A tryptophan on a strand of the target, a divalent cation tolerance protein from Actinomycetes, offered a broad aromatic face amid tyrosines and acidic residues. A nanobody directed at this site was mutated stepwise, with each variant built on and compared with the best design so far. All structures and effects described here were computed from models of the interface, not measured.

Target sequence: MTHVVVITTTATADAAADLGRAAVTRGLAACAQLVGPIRSIYRWEGAVQDDTEHQCWLKTTLEQVEPLTAFITEHHDYDVPEVIALPVVGGSPAYLDWVSAAVR

Starting nanobody: QVQLVESGGGLVQPGGSLRLSCAASGFTFSRSRMNWYRQVPGQGLEWVTSIKSDGTIFYADSVKGRFTVSRDNPKSTVSLQMNSLKPEDTGVYYCMAVGYRGPSRIHWGQGTQVTVSS

Co-folded model of the target and the binder:
């Protein structure tokens, strides 16, 4: 079983919380952790931007990445939202077993 | 100067139809996610539908099958065809744009009133 952390970035803390709650409720993730505020520095339309944003970190399994990404894309405010998956290369076995059992 | 101007609201009987339009200027419309929200009396803002820059469309369950959103990138307009209208659809409808990403590119229109009543 391959475990992953899916990260998405939102304009507001409430948007991150709403996405996280919905993902957990639907069994797409075992846990949602809200991270923020963050500062995002990026180029857009010829200028460097410096925005305040928020993140939702979702603990899940590789099998859930595709449906979770589709869910976030549908419900996210941004046109091209950040949705990325990072592999969990190790961790406490009991915690990782719990993640596997908590998702659909 | 960013502007979103909604039009096409009005009074209509239950079962009727209306077509809302939102004219956009002052930003890169073709790279923006366009949204319709509504303010229903006595309730908060409710998301109605979104159409992404690539044409992907999402609808709230309450309007699926009755409402159709579309966009015309050359004219910088987004439209909402509302069929089989119900009294529960009464409210102020807002067009909202979100740029490619980032909170600083969220823009709202002034709203247009839709009233569904006998």
């Amino acid at each position: 079983m391959t475990h992953v952390v899916v990260i998405t970035t939102t304009a507001t803390a409430d948007a991150a919380a709403d996405l996280g709650r919905a993902a957990v409720t639907r069994g797409l993730a075992a846990c949602a952790q809200l991270v923020g505020p963050i500062r995002s520095i990026y180029r857009w339309e010829g200028a460097v931007q410096d925005d305040t944003e928020h993140q939702c970190w979702l603990k899940t399994t590789l099998e859930q990445v595709e449906p979770l990404t589709a869910f976030i894309t549908e419900h996210h405010d941004y046109d091209v939202p950040e949705v990325i998956a990072l592999p969990v290369v190790g961790g406490s076995p009991a915690y990782l077993d719990w993640v596997s059992a908590a998702v659909r | 100067q960013v502007q979103l101007v909604e039009s096409g609201g009005g009074l209509v009987q239950p079962g009727g139809s209306l077509r809302l339009s939102c004219a956009a200027s002052g930003f890169t419309f073709s790279r923006s996610r366009m949204n319709w929200y509504r303010q229903v009396p006595g309730q908060g803002l409710e998301w109605v539908t979104s159409i992404k820059s690539d044409g992907t469309i999402f609808y709230a369950d309450s309007v699926k099958g009755r409402f159709t959103v579309s966009r015309d990138n050359p004219k910088s307009t987004v439209s909402l065809q509302m069929n089989s209208l119900k009294p529960e659809d009464t409210g102020v409808y807002y067009c909202m744009a979100v740029g490619y990403r980032g909170p600083s590119r969220i823009h709202w229109g002034q709203g247009t009133q839709v009233t569904v009543s006998s």

Residues are numbered sequentially along each chain, not by an antibody scheme. All mutations were in the nanobody.

## Variant 1: F58W

The CDR2 mutation F58W ranked worse than the starting design. Phe58 had rested against the target's helical Glu74. With the larger tryptophan no reliable binding mode emerged, so the contacts offered no explanation.

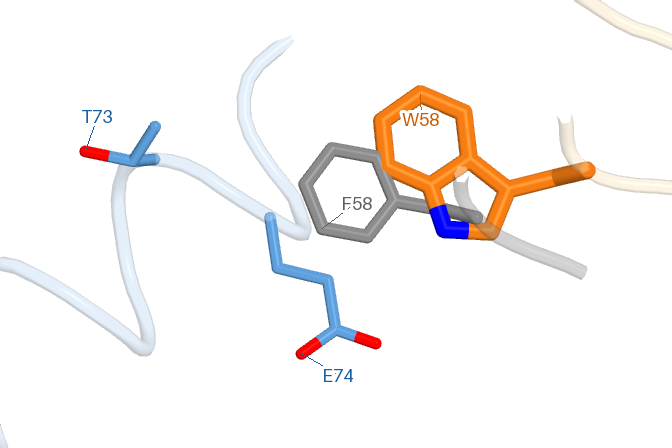
F58W near target Thr73 and Glu74, with the old side chain in gray, the new in orange and target residues in blue. Here and below, any dashes link polar atoms that lie close in one sampled model; the text follows the consensus of the predictions, so the two can differ.

## Variant 2: R101I

R101I, in CDR3, was disfavored by the calculation. Arg101 had lain against the target's Tyr42 and Tyr78 and formed a salt bridge with Glu53. The variant could not be placed with confidence; a branched, nonpolar side chain may have suited this partly acidic patch poorly.

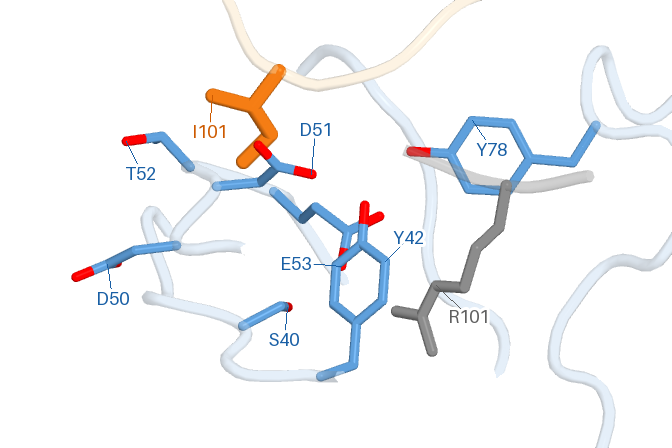
R101I laid onto the earlier design's pose, near target Tyr42, Glu53 and Tyr78.

## Variant 3: S32Y and R105N

Combining S32Y in CDR1 with R105N in CDR3 increased predicted affinity greatly, giving a new best design. Ser32 had only grazed the target's Asp79, whereas Tyr32 packed against and hydrogen-bonded to both Trp44 and Glu45. Asn105 still met the target's Tyr42 and Trp44 but gave up arginine's contacts with Gln49 and Asp51, the latter now hydrogen-bonded by nanobody Ser104. The tyrosine plausibly filled unused space, although neither mutation was tested alone.

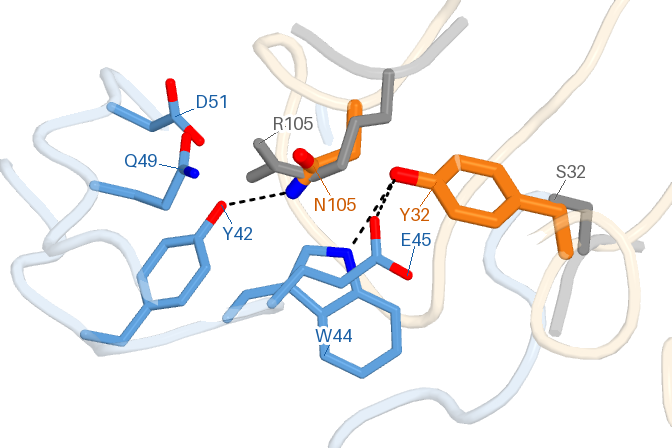
S32Y and R105N with target Tyr42, Trp44, Glu45, Gln49 and Asp51.

## Variant 4: F58W

On this new background, F58W left the ranking about the same and was not kept. Tryptophan covered the target's Thr73 as well as Glu74, but nanobody Lys52 lost its packing on Asp79, and Arg101 a salt bridge with Glu82. These changes may have offset each other.

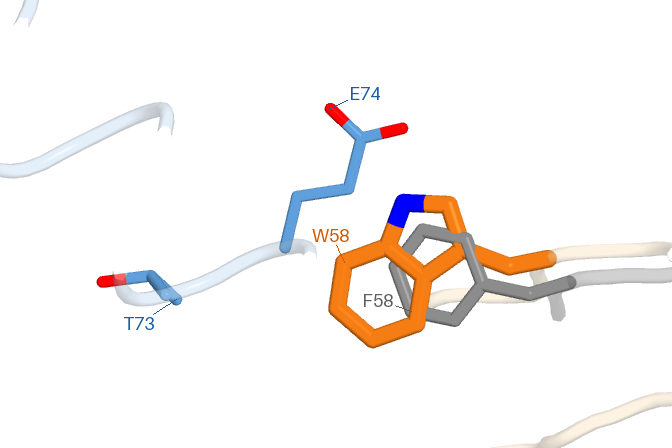
F58W beside target Thr73 and Glu74.

## Variant 5: G99N

Predicted affinity decreased sharply with G99N in CDR3. Gly99 had made a backbone-to-backbone hydrogen bond with the target's Asp79, and the variant yielded no trustworthy complex. Such a close approach may have required glycine's small size or unusual backbone freedom.

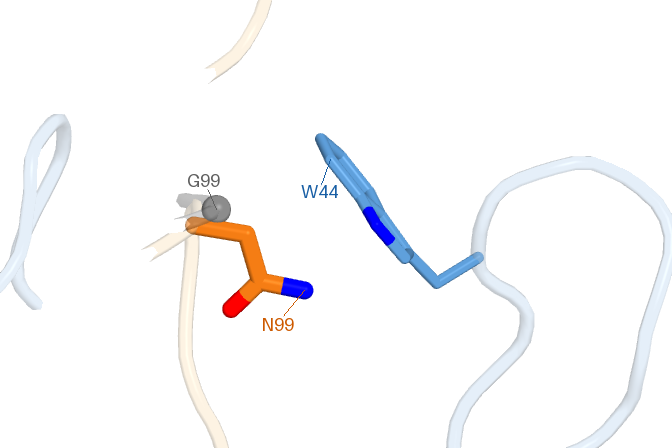
G99N near target Trp44.

## Variant 6: V98P and P103L

The CDR3 pair V98P and P103L ranked far worse. Val98 had packed against the target's Tyr78, and Pro103 against Ala11 and Asp51. No dependable pose remained. Adding one proline and removing another could have reshaped the loop, but their effects were inseparable.

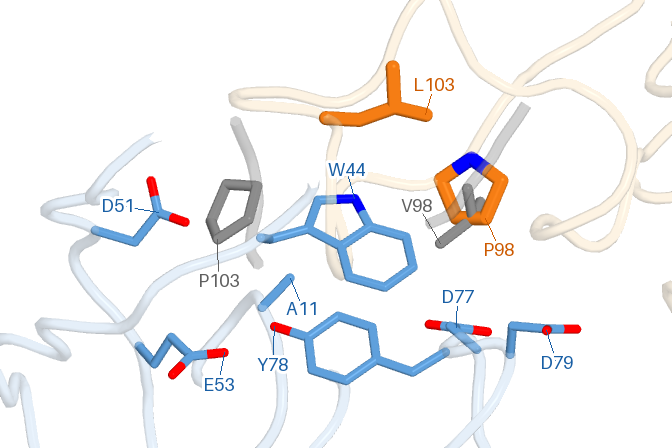
V98P and P103L laid onto the earlier design's pose, near target Ala11, Asp51 and Tyr78.

## Variant 7: K52I and Y100H

K52I in CDR2 with Y100H in CDR3 made little difference to predicted affinity, and neither was retained. Isoleucine hardly reached the target's Asp79, whose backbone Lys52 had hydrogen-bonded, though nanobody Arg33 gained a bond to that residue. His100 lost tyrosine's contact with target Tyr42 but preserved the packing on Trp44 and Val80 and the backbone bond to Val80. A smaller aromatic ring apparently sufficed.

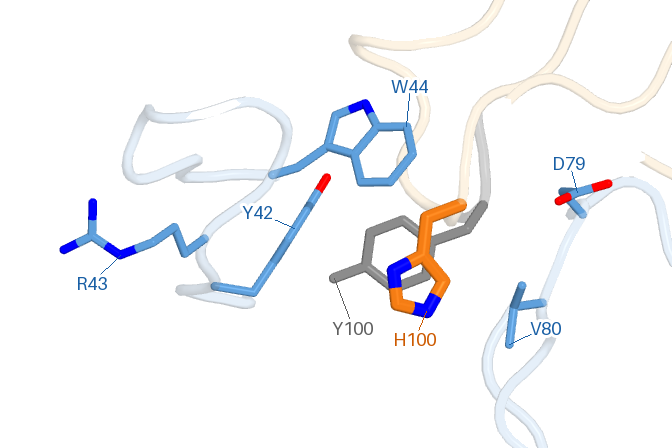
Y100H with target Tyr42, Trp44 and Val80.

## Variant 8: G99F and Y100L

The calculation strongly disfavored G99F with Y100L. These adjacent CDR3 positions had paired with the backbone of the target's Asp79 and Val80, and the variant had no credible binding mode. Given the G99N result, losing glycine could have been enough, leaving leucine's effect unknown.

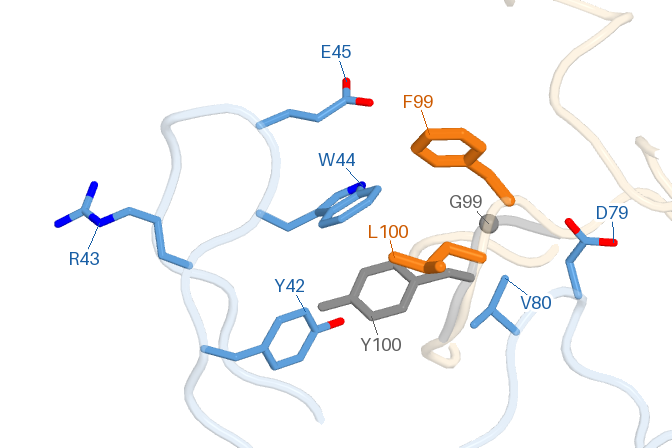
G99F and Y100L near target Trp44, Asp79 and Val80.

## Variant 9: R31S

R31S in CDR1 ranked level with the best design so far and was not adopted. Arg31 had packed on the target's Trp44, which serine only brushed, and nanobody Tyr32 lost its hydrogen bond to that residue. Arginine thus seemed to contribute little on balance.

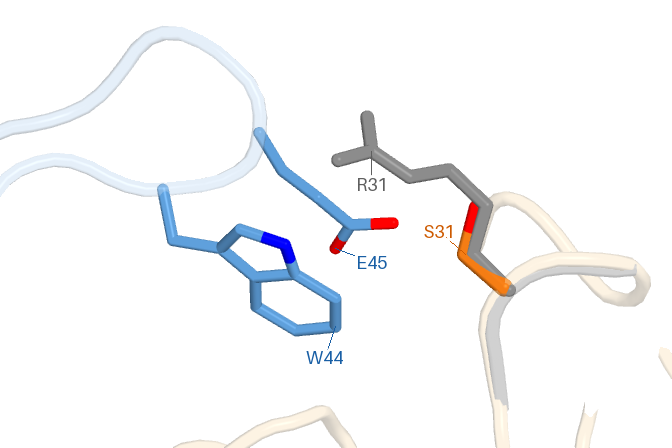
R31S near target Trp44 and Glu45.

## Variant 10: R31L

With R31L, predicted affinity increased, and the mutation was carried forward. Leucine packed on the target's Trp44 as arginine had, while nanobody Arg101 lost its salt bridge with Glu82. No added contact explained the gain. Leucine may have covered the ring better than serine, without the cost of partly burying arginine's charge.

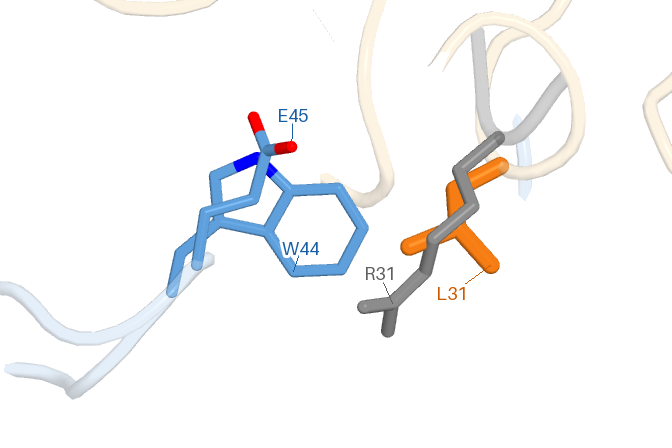
R31L near target Trp44 and Glu45.

## Variant 11: R101K

The calculation was essentially indifferent to R101K, so arginine stayed. Lysine still lay against the target's Tyr42 and Tyr78 but lacked the hydrogen bond to Ser40 and the salt bridge with Glu53. Those polar contacts therefore appeared dispensable.

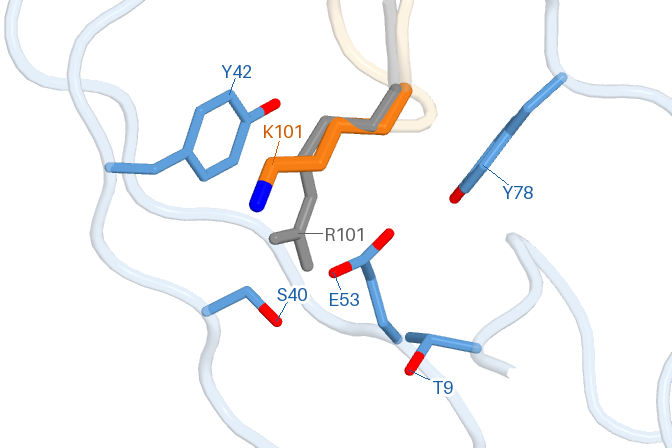
R101K with target Ser40, Tyr42, Glu53 and Tyr78.

## Variant 12: R101H

R101H ranked about equal to the best design so far, which stood. Histidine packed on the target's Tyr42 and hydrogen-bonded to Glu53 but left Ser40 and Tyr78. Nearby, nanobody Gly102 gained a backbone bond to Glu53, while Tyr100 lost its own to Val80. The position seemed to accept different polar side chains able to donate hydrogen bonds.

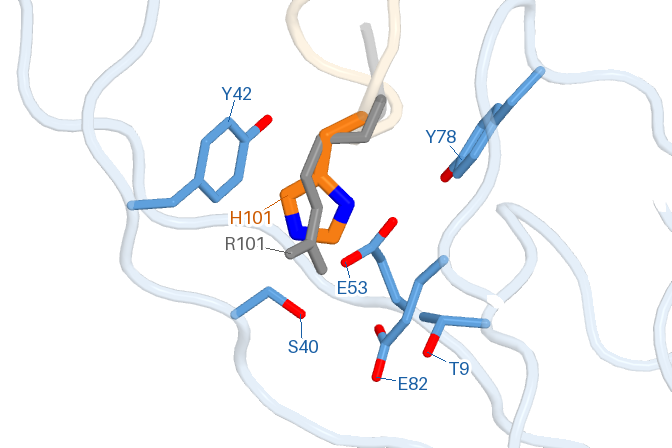
R101H with target Ser40, Tyr42, Glu53 and Tyr78.

## Variant 13: R101E and N105S

Predicted affinity decreased when R101E was paired with N105S. Glu101 still packed on the target's Tyr42 but placed a negative charge near Glu53 and Glu82. Ser105 kept contact with target Trp44 while losing the hydrogen bond to Tyr42. Charge repulsion was a likely cause, though the serine may have contributed.

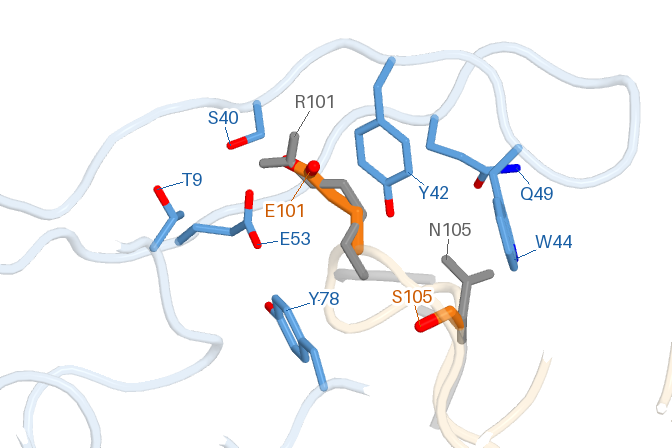
R101E and N105S with target Tyr42, Trp44 and Glu53.

## Variant 14: K52L and N105R

K52L together with N105R ranked much worse. Leu52 largely lost contact with the target's Asp79. The restored Arg105 regained Gln49 and the salt bridge with Asp51, but nanobody Tyr32 came away from Trp44, and Thr28 lost a backbone bond to Glu45. Arginine may have disturbed the fit around the tryptophan, although this variant did not isolate it.

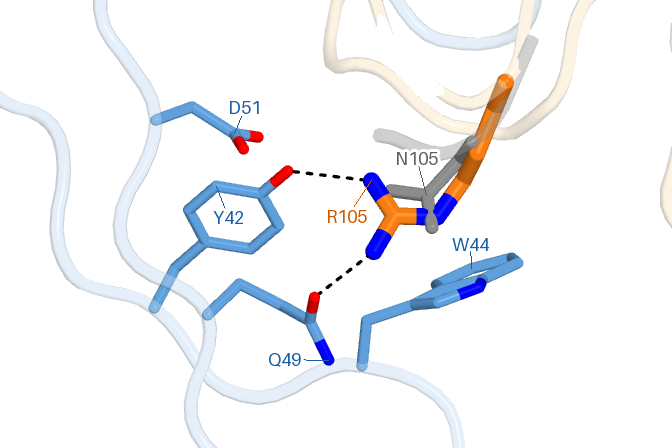
N105R with target Tyr42, Trp44, Gln49 and Asp51.

## Variant 15: Y32T and G102A

A large decrease in predicted affinity followed Y32T in CDR1 with G102A in CDR3. Tyr32 had engaged the target's Trp44 and Glu45, and the backbone of Gly102 had hydrogen-bonded to Tyr78. The model found no convincing pose. Either the lost ring or a methyl group crowding the loop could have been responsible.

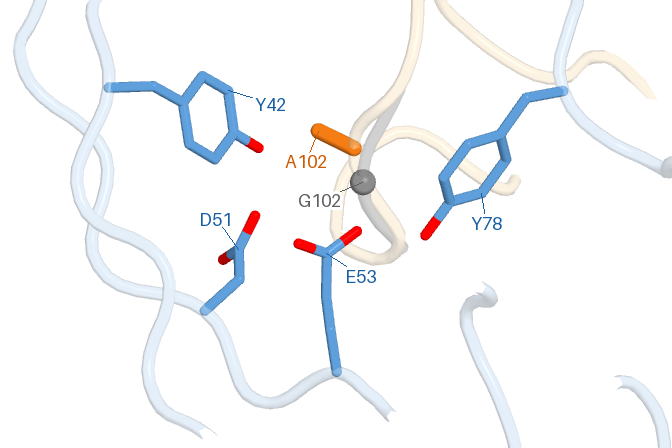
G102A near target Tyr42, Asp51, Glu53 and Tyr78.

## Variant 16: Y100F

Y100F was favored by the calculation and became the best design so far. Phenylalanine kept tyrosine's packing on the target's Trp44 and Val80 and the backbone bond to Val80, and it also reached Tyr42. Nanobody Arg101 traded its bond to Ser40 for a salt bridge with Glu82. Removing the hydroxyl may have let the ring settle more closely among these aromatic and nonpolar neighbors.

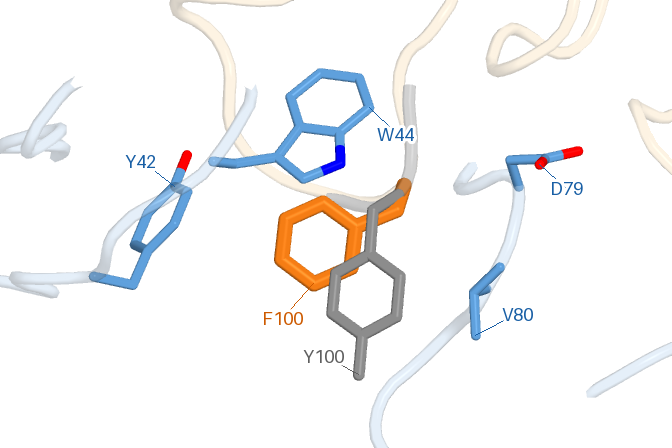
Y100F with target Tyr42, Trp44, Asp79 and Val80.

## Variant 17: K52L and F58W

The CDR2 pair K52L and F58W produced no clear change in rank and was set aside. Leucine again gave up lysine's hydrogen bond and most of its contact with the target's Asp79, while Trp58 rested on Glu74 as phenylalanine had. Tolerance of Leu52 here suggested that Arg105 had caused most of the loss in variant 14.

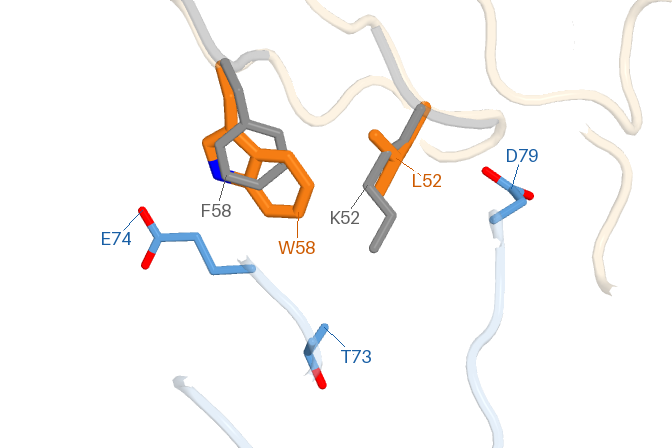
K52L and F58W with target Thr73, Glu74 and Asp79.

## Variant 18: P103A

P103A in CDR3 ranked worse and was discarded. Proline had packed against the target's Ala11 and Asp51, which alanine scarcely reached. Nanobody Ser104 gained a bond to Gln49 but lost its backbone bond to Asp51. Proline probably supplied both surface contact and loop rigidity.

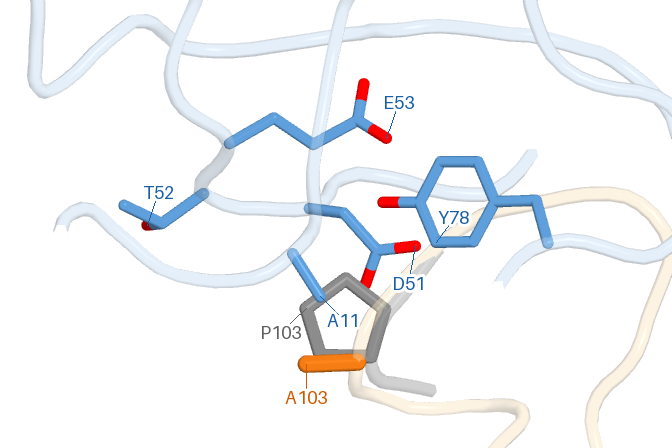
P103A near target Ala11, Asp51 and Tyr78.

## The resulting design

The best design overall was variant 16, carrying R31L, S32Y, Y100F and R105N. It ranked far better than the start, with moderate confidence in its predicted interface.

Final nanobody: QVQLVESGGGLVQPGGSLRLSCAASGFTFSLYRMNWYRQVPGQGLEWVTSIKSDGTIFYADSVKGRFTVSRDNPKSTVSLQMNSLKPEDTGVYYCMAVGFRGPSNIHWGQGTQVTVSS

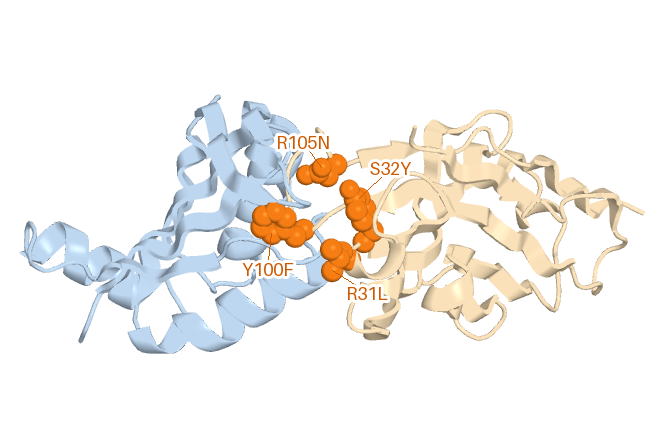
The final complex, with the target in pale blue, the nanobody in pale orange and the side chains that differ from the start as orange spheres.

## What the predictions favored

The predictions favored surrounding the target's Trp44 with uncharged side chains: leucine at nanobody position 31, tyrosine at 32, phenylalanine at 100 and asparagine at 105, although the contributions of 32 and 105 were not separated. Along the target's loop from His76 to Val80, the design relied on backbone pairing by Gly99 and Phe100, supported by Arg33 and Ser53, which were never varied. Position 101, facing target Tyr42 and Glu53, suited arginine, lysine or histidine, and position 103 suited proline. Positions 52 and 58 were more permissive in the improved designs but offered no gain.

The calculations argued against replacing Gly99, shrinking Pro103 or placing isoleucine at 101. Less directly, they also disfavored glutamate at 101, arginine at 105, proline at 98 and the joint loss of Tyr32 and Gly102. Despite the site's acidity, close packing around Trp44 and an intact CDR3 backbone appeared to matter more to predicted affinity than additional salt bridges.